Client: My target is the epsilon subunit of DNA polymerase III from Mobiluncus mulieris.

Its sequence is: MREFVAIDFETANEQRRSACAVGLVSFDGEGKLSDSYYKLLRPHPEVDYFNPANVWVHGITSEDVQDAPQWSDIADQVMAFIGDRPIVAHNMAFDGYVLSDLASLYGTEEIPNRRFCTVRLARKILADKLAKGKTPQRNTP

My starting minibinder is: SAIETIKELIEDLKSSPDISDEEVVYFARQLFALAMKFAKSKSDDSEKIKELISKAWQELLKRLQ

Here is the predicted structure of the unmutated complex.
Amino acid sequence: MREFVAIDFETANEQRRSACAVGLVSFDGEGKLSDSYYKLLRPHPEVDYFNPANVWVHGITSEDVQDAPQWSDIADQVMAFIGDRPIVAHNMAFDGYVLSDLASLYGTEEIPNRRFCTVRLARKILADKLAKGKTPQRNTP
Amino acid sequence: SAIETIKELIEDLKSSPDISDEEVVYFARQLFALAMKFAKSKSDDSEKIKELISKAWQELLKRLQ
């Protein structure tokens, strides 16, 4: 089966560039969880307001991140974790825009990797079994 | 507890005689959420949780055959 990296962001407020946590989990070609990475992030000063609604959902406060790295401090670690593998998110429209907005805000490299939503990944796995592993060339669900 | 939640998911997957597209979505989303929770936590049971998440994912793949 196909290896991939699952990615999930939490944001401090309604702006996508207010990322305050990133989680990564890799699955190998045998369906095993192989590695994980998790970091709290201090949002960029322009967007570091913590909206109470967001805090209620994810539990991360401004105090939790006061000593956390910013995205630019860890972007290379995230890229190294992902490698050339596809990335998967529950809602890639959200997490994909978070990645793009962070790259623009901090002047860091965008990730060129293929992107899937969890629904699309599940359907892709079924299609690959029927087609004996043919790789899709799409970037979004 | 995370261990009990994952064991229940595995049991639910095993009891499904046919798996619909909607069930694939449901289980994939549950596994995604559990995997992200694993990434966040530092637990004495981390190797067991990792093993159980792997088993659940492998069971979902098996049911898609």
């Amino acid at each position: 089966m196909r290896e991939f990296v699952a990615i999930d962001f939490e944001t401090a407020n309604e702006q996508r560039r207010s990322a305050c946590a990133v989680g990564l989990v890799s699955f190998d070609g045998e369906g095993k969880l192989s590695d994980s990475y998790y970091k709290l992030l201090r949002p960029h000063p322009e967007v570091d307001y913590f909206n109470p609604a967001n805090v209620w959902v994810h539990g991360i406060t401004s105090e939790d991140v006061q000593d956390a790295p910013q995205w630019s401090d860890i972007a290379d670690q995230v890229m190294a974790f992902i490698g050339d593998r596809p990335i998967v998110a529950h809602n890639m429209a959200f997490d994909g825009y978070v990645l793009s907005d962070l790259a623009s805000l901090y002047g860091t490299e965008e990730i060129p990797n293929r992107r899937f939503c969890t629904v699309r990944l599940a359907r892709k796995i079924l299609a690959d079994k029927l087609a004996k592993g043919k790789t899709p060339q799409r970037n979004t669900p | 507890s995370a261990i009990e939640t994952i064991k229940e998911l595995i049991e639910d997957l095993k009891s499904s005689p046919d798996i619909s597209d909607e069930e694939v979505v449901y289980f994939a989303r549950q596994l995604f959420a559990l995997a992200m929770k694993f990434a966040k936590s530092k637990s004495d049971d981390s190797e067991k949780i990792k093993e159980l998440i792997s088993k659940a994912w492998q069971e979902l793949l098996k049911r898609l055959q």

Where does it sit?

Consultant: Its second and third helices lie across several target strands, the adjoining loops and a helical stretch. The site includes nonpolar target residues such as F4, V25, F27 and L33, along with charged ones such as D8. Every structure and binding effect here is inferred by computation, not observed.

Client: What does F38N/Q58W/Q65N do?

Consultant: It is predicted to bind far worse. In the starting binder, F38 rests on target L33 and S36, Q58 hydrogen-bonds to the backbone of target E30, and Q65 only grazes target K129. The variant has no reliable placement. Losing the aromatic ring at 38 or the amide at 58 could be responsible.

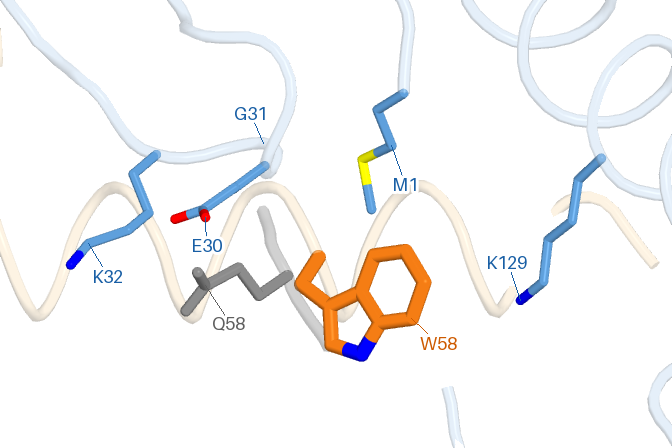
Q58W is shown near target E30, G31 and K32, with the old side chain gray, the new one orange and target residues blue. The close-ups each come from a single predicted structure, whose polar contacts are dashed; the description keeps to bonds found in a majority of the models.

Client: And A39V/S54Q?

Consultant: The modelled interface deteriorates sharply. Binder A39 lightly touches the target strands around V25 and S36, while S54 meets target K32 and hydrogen-bonds to the L33 backbone. Both replacements are larger, so crowding is plausible, but there is no dependable pose to show it.

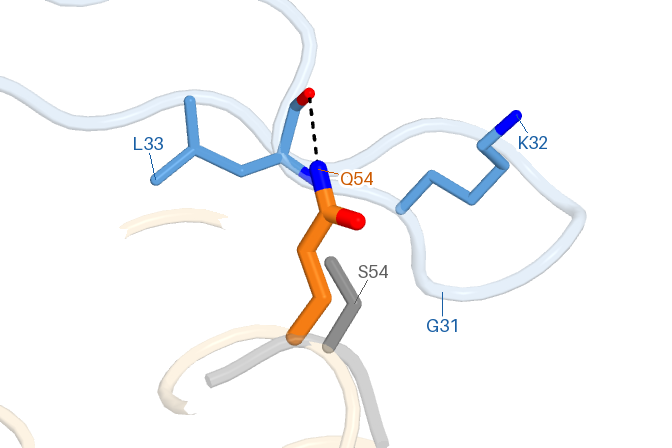
S54Q is shown beside target G31, K32 and L33.

Client: How about R29K/L61E/L64E/Q65M?

Consultant: That is a far poorer predicted binder, with an uncertain position on the target. Originally, binder R29 contacts target H90, and the two leucines cover target M1 and I125. Putting carboxylates against those nonpolar side chains is probably costly, though the four changes cannot be separated.

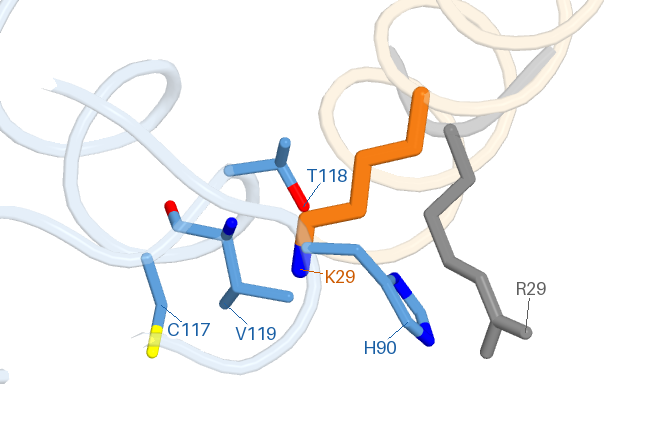
R29K is shown near target H90, T118 and V119, with the variant overlaid on the earlier pose.

Client: What happens with W57M/L64A?

Consultant: The modelled interface improves, and this becomes the running best. Binder W57 reaches target F4, F27, G31, L121 and I125, whereas methionine sits against M1, F27 and G31. Binder A64 gives up the leucine's contact with target I125. The lost contacts don't explain a gain, but perhaps flexible methionine fits more easily than a rigid indole.

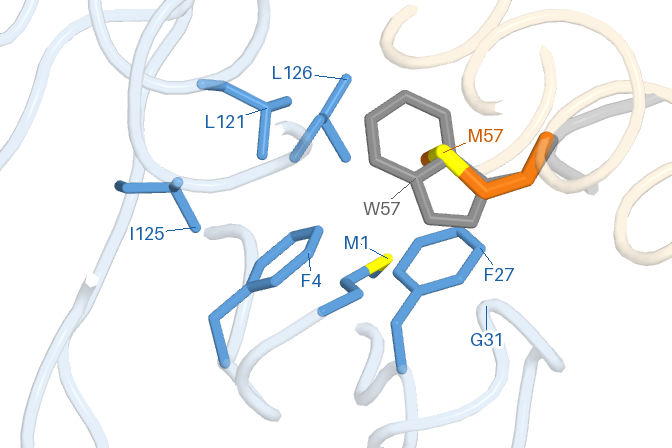
W57M is shown among target M1, F4, F27, G31, L121 and I125.

Client: What about A28M/L31I/F32Y?

Consultant: It is predicted to bind better, and all three changes carry forward. Binder Y32 keeps the ring's contacts with target A6, A89, H90 and T118 and adds a hydrogen bond to the I7 backbone, presumably through its hydroxyl. Binder M28 settles against target L121 and A122, where alanine hardly reaches the helix, and I31 brushes target F27. Elsewhere, binder D21 meets target L126, and K40 forms a salt bridge with target E10. The new hydrogen bond and fuller packing may both help.

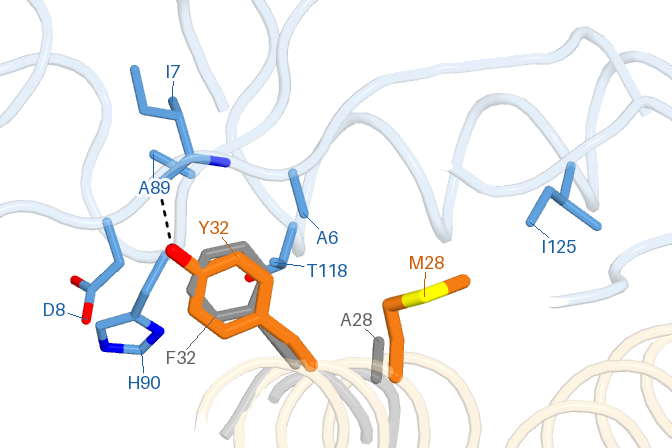
F32Y and A28M are shown with target A6, I7, H90 and T118.

Client: How does K50P/I53R fare?

Consultant: It is predicted to diminish binding greatly. In the running best, K50 lies along target L33 and S34, bonding to the latter's backbone, and I53 covers target F27 and L33. No trustworthy pose emerges for the variant. Proline may distort the binder's third helix, and arginine would bring charge to a greasy patch.

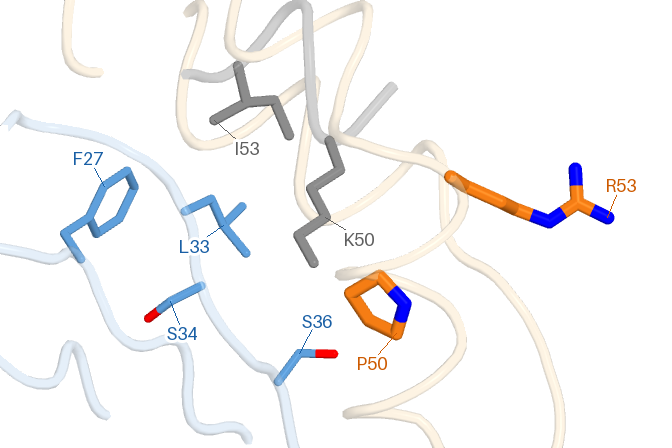
K50P and I53R are shown by target F27, L33 and S34, with the variant overlaid on the earlier pose.

Client: And D21E/I49M/L60Y?

Consultant: Predicted binding is essentially unchanged, so the running best stays. Binder E21 still touches target L126 and gains a salt bridge with R123. Binder position 49 remains off the interface, Y60 skims target A122 and I125, and M28 picks up target T118. Extra contacts need not bring a net benefit.

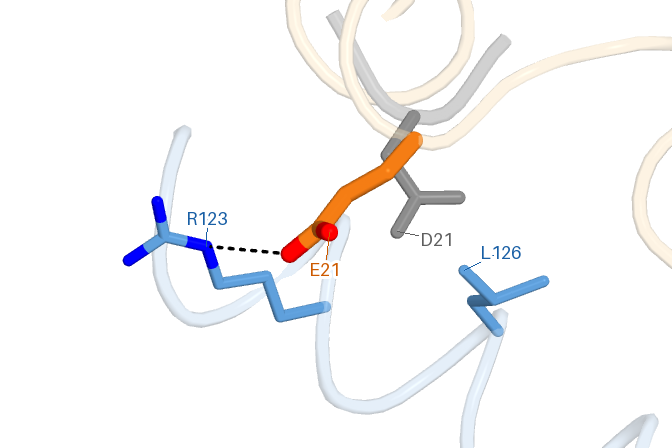
D21E is shown beside target R123 and L126.

Client: What comes of F38G/Q58Y/Q65E?

Consultant: The modelled interface deteriorates badly. Binder G38 loses target L33 and S36, and Y58 loses both target G31 and the E30 backbone bond. Binder position 65 stays against target K129, but M28 lets go of target A122, and K50 of target S34. The losses at 38 and 58 look the likeliest causes, and glycine may also loosen the helix.

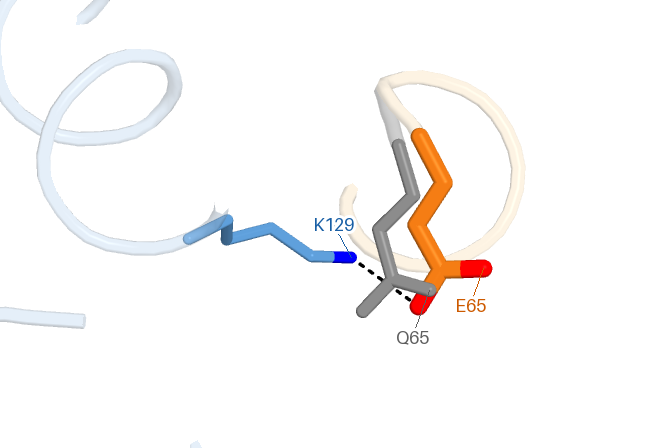
Q65E is shown next to target K129.

Client: What about D21E/V24A/R29T/S54T?

Consultant: This is a better predicted binder and the new running best. Binder E21 pairs with target R123, A24 keeps target L126 but leaves A122, and T29 gives up arginine's hydrogen bond to target H90. Binder T54 preserves serine's contacts with target K32 and the L33 backbone. Meanwhile M28 gains target T118, and binder K40 and K50 lose their salt bridge and hydrogen bond, respectively. Since the R123 pairing also appears in a variant with no gain, the contacts offer no single explanation.

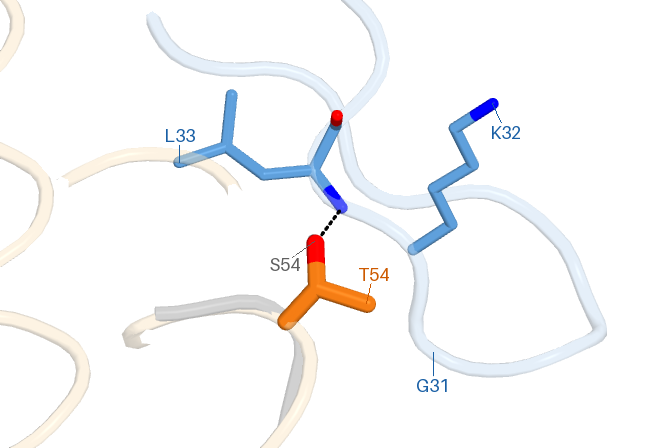
S54T is shown with target G31, K32 and L33.

Client: And L9A/A39L?

Consultant: It is predicted to bind much worse. Binder L39 presses on target V25 and S36, which alanine only grazes. K40 regains target E10, but binder A35 loses target F27 and Q65 loses target K129. Leucine may wedge the surfaces apart. Binder position 9 makes no lasting target contact, though trimming it could weaken the fold.

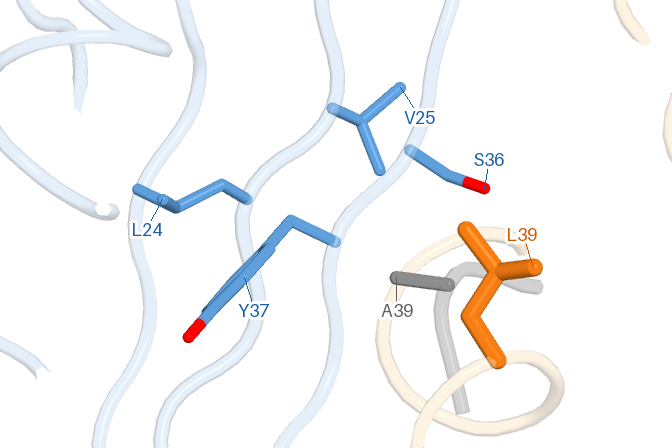
A39L is shown against target L24, V25, S36 and Y37.

Client: How does M28R/I53L/M57E do?

Consultant: It is a much poorer predicted binder and cannot be placed with confidence. In the running best, M28 lies on target T118, L121 and A122, while I53 and M57 share target F27. Both methionines face largely nonpolar surfaces, which would probably give charged groups little return for shedding water.

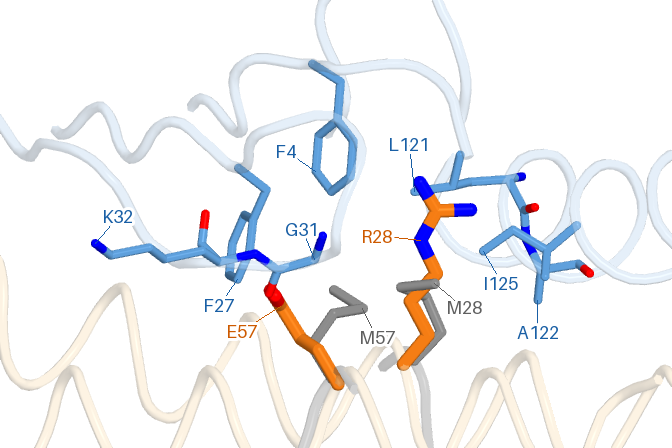
M28R and M57E are shown near target F4, F27, L121 and A122, with the variant overlaid on the earlier pose.

Client: What does Y32L/M36K/K50H do?

Consultant: The modelled interface deteriorates. Binder L32 turns to target F4 and F27, abandoning tyrosine's contacts and its I7 bond. Binder K36 forms salt bridges with target D8 and E10 but loses methionine's hold on A6 and V25. H50 leaves target S34 and bonds to the L33 backbone. The new polar contacts apparently fail to repay what is lost.

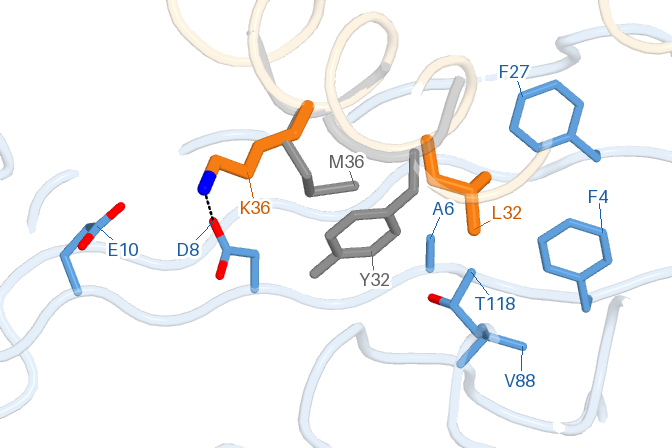
Y32L and M36K are shown with target F4, A6, D8, E10 and F27.

Client: And Y32E/F38W/M57V?

Consultant: Together they are predicted to diminish binding. Of tyrosine's partners, binder E32 keeps only target T118, with a hydrogen bond. Binder W38 adds target V25 and D35 to the old ring's contacts, while V57 loses target F4. Neighbouring contacts shift both ways. Losing the tyrosine is a plausible cause, and tryptophan's own effect remains unknown.

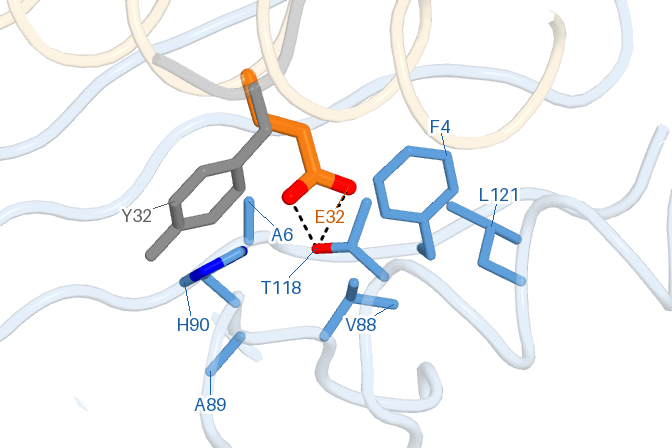
Y32E is shown among target A6, A89, H90 and T118.

Client: What about L9A/F38A/S46K?

Consultant: That variant is predicted to bind far worse. Binder A38 no longer reaches target L33 and S36, and K46 merely brushes S36, although K40 recovers its salt bridge with target E10. This again suggests that the ring at 38 matters, but L9A could contribute through the fold.

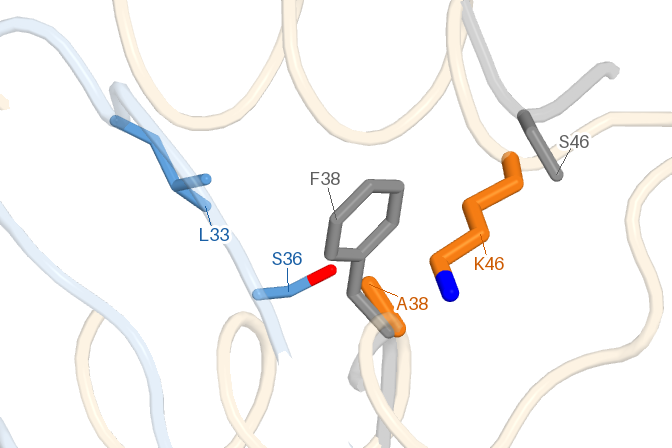
F38A and S46K are shown beside target L33 and S36.

Client: How about E21H/I31Y/M57Y?

Consultant: The modelled interface deteriorates severely, leaving no credible pose. The changes remove the binder carboxylate paired with target R123 and put rings at 31 and 57, both near target F27. Crowding there would fit the earlier gain when W57 gives way to methionine, though neither variant isolates that position.

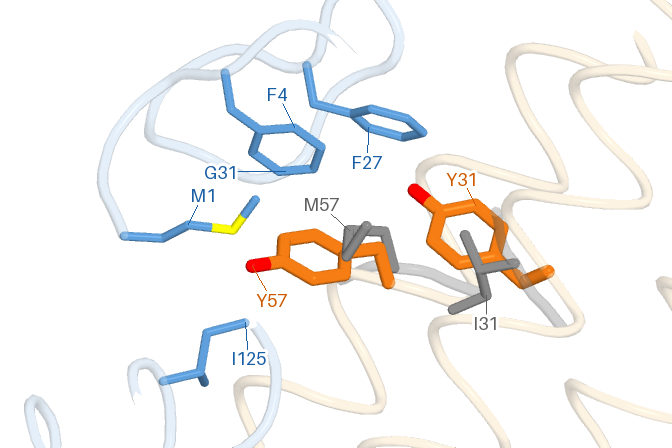
M57Y and I31Y are shown near target M1, F4, F27 and G31, with the variant overlaid on the earlier pose.

Client: What happens with E21D/V25L/M36N/A39E?

Consultant: It is a far poorer predicted binder, and its placement is unresolved. Beforehand, binder E21 pairs with target R123, binder V25 meets target V119 and A122, and M36 covers target A6, D8 and V25. Asparagine probably sacrifices that nonpolar coverage, while glutamate at 39 may crowd the target's strands.

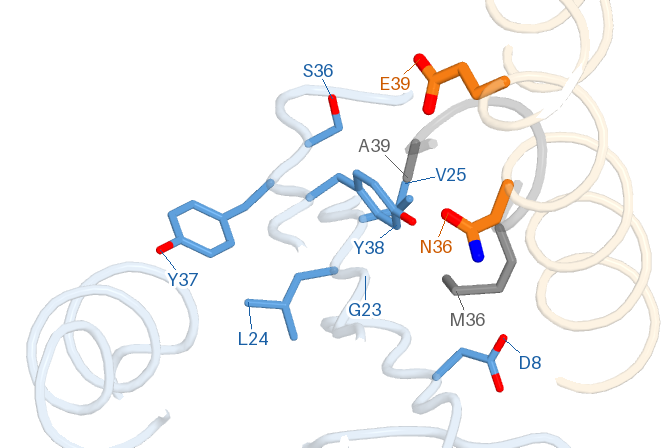
M36N and A39E are shown with target D8, V25, S36 and Y38.

Client: Which design comes out best overall?

Consultant: The one combining W57M/L64A, A28M/L31I/F32Y and D21E/V24A/R29T/S54T. It is predicted to bind far better than the start, and its interface is modelled with confidence.

Its sequence is: SAIETIKELIEDLKSSPDISEEEAVYFMTQIYALAMKFAKSKSDDSEKIKELITKAMQELLKRAQ

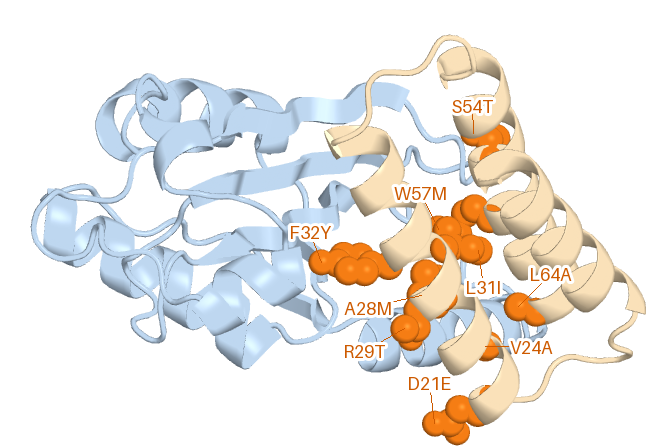
The whole final complex is shown with the target pale blue, the binder pale orange and side chains that differ from the start as orange spheres.

Client: So what does this target want from a binder?

Consultant: The predictions favor a nonpolar centre supported by hydrogen bonds to the target's backbone, though changes always come in groups, so each preference is an inference. On the binder's second helix, they favor Y32 reaching target I7, M28 against the target helix, M36 over the strands and an aromatic ring at 38 on target L33. E21 supplies a charge partner for target R123, of uncertain value alone.

On the third helix, they favor hydrophobic I53 and flexible M57 around target F27, a small hydroxyl-bearing residue at 54 for the target's L33 backbone, and Q58 for its E30 backbone.

They disfavor anything larger than alanine at binder position 39, small residues at 38, proline at 50, aromatic bulk at 57, and charges at 28, 32, 36, 53 or 57. Above all, they favor keeping well-fitted nonpolar contacts over trading them for salt bridges.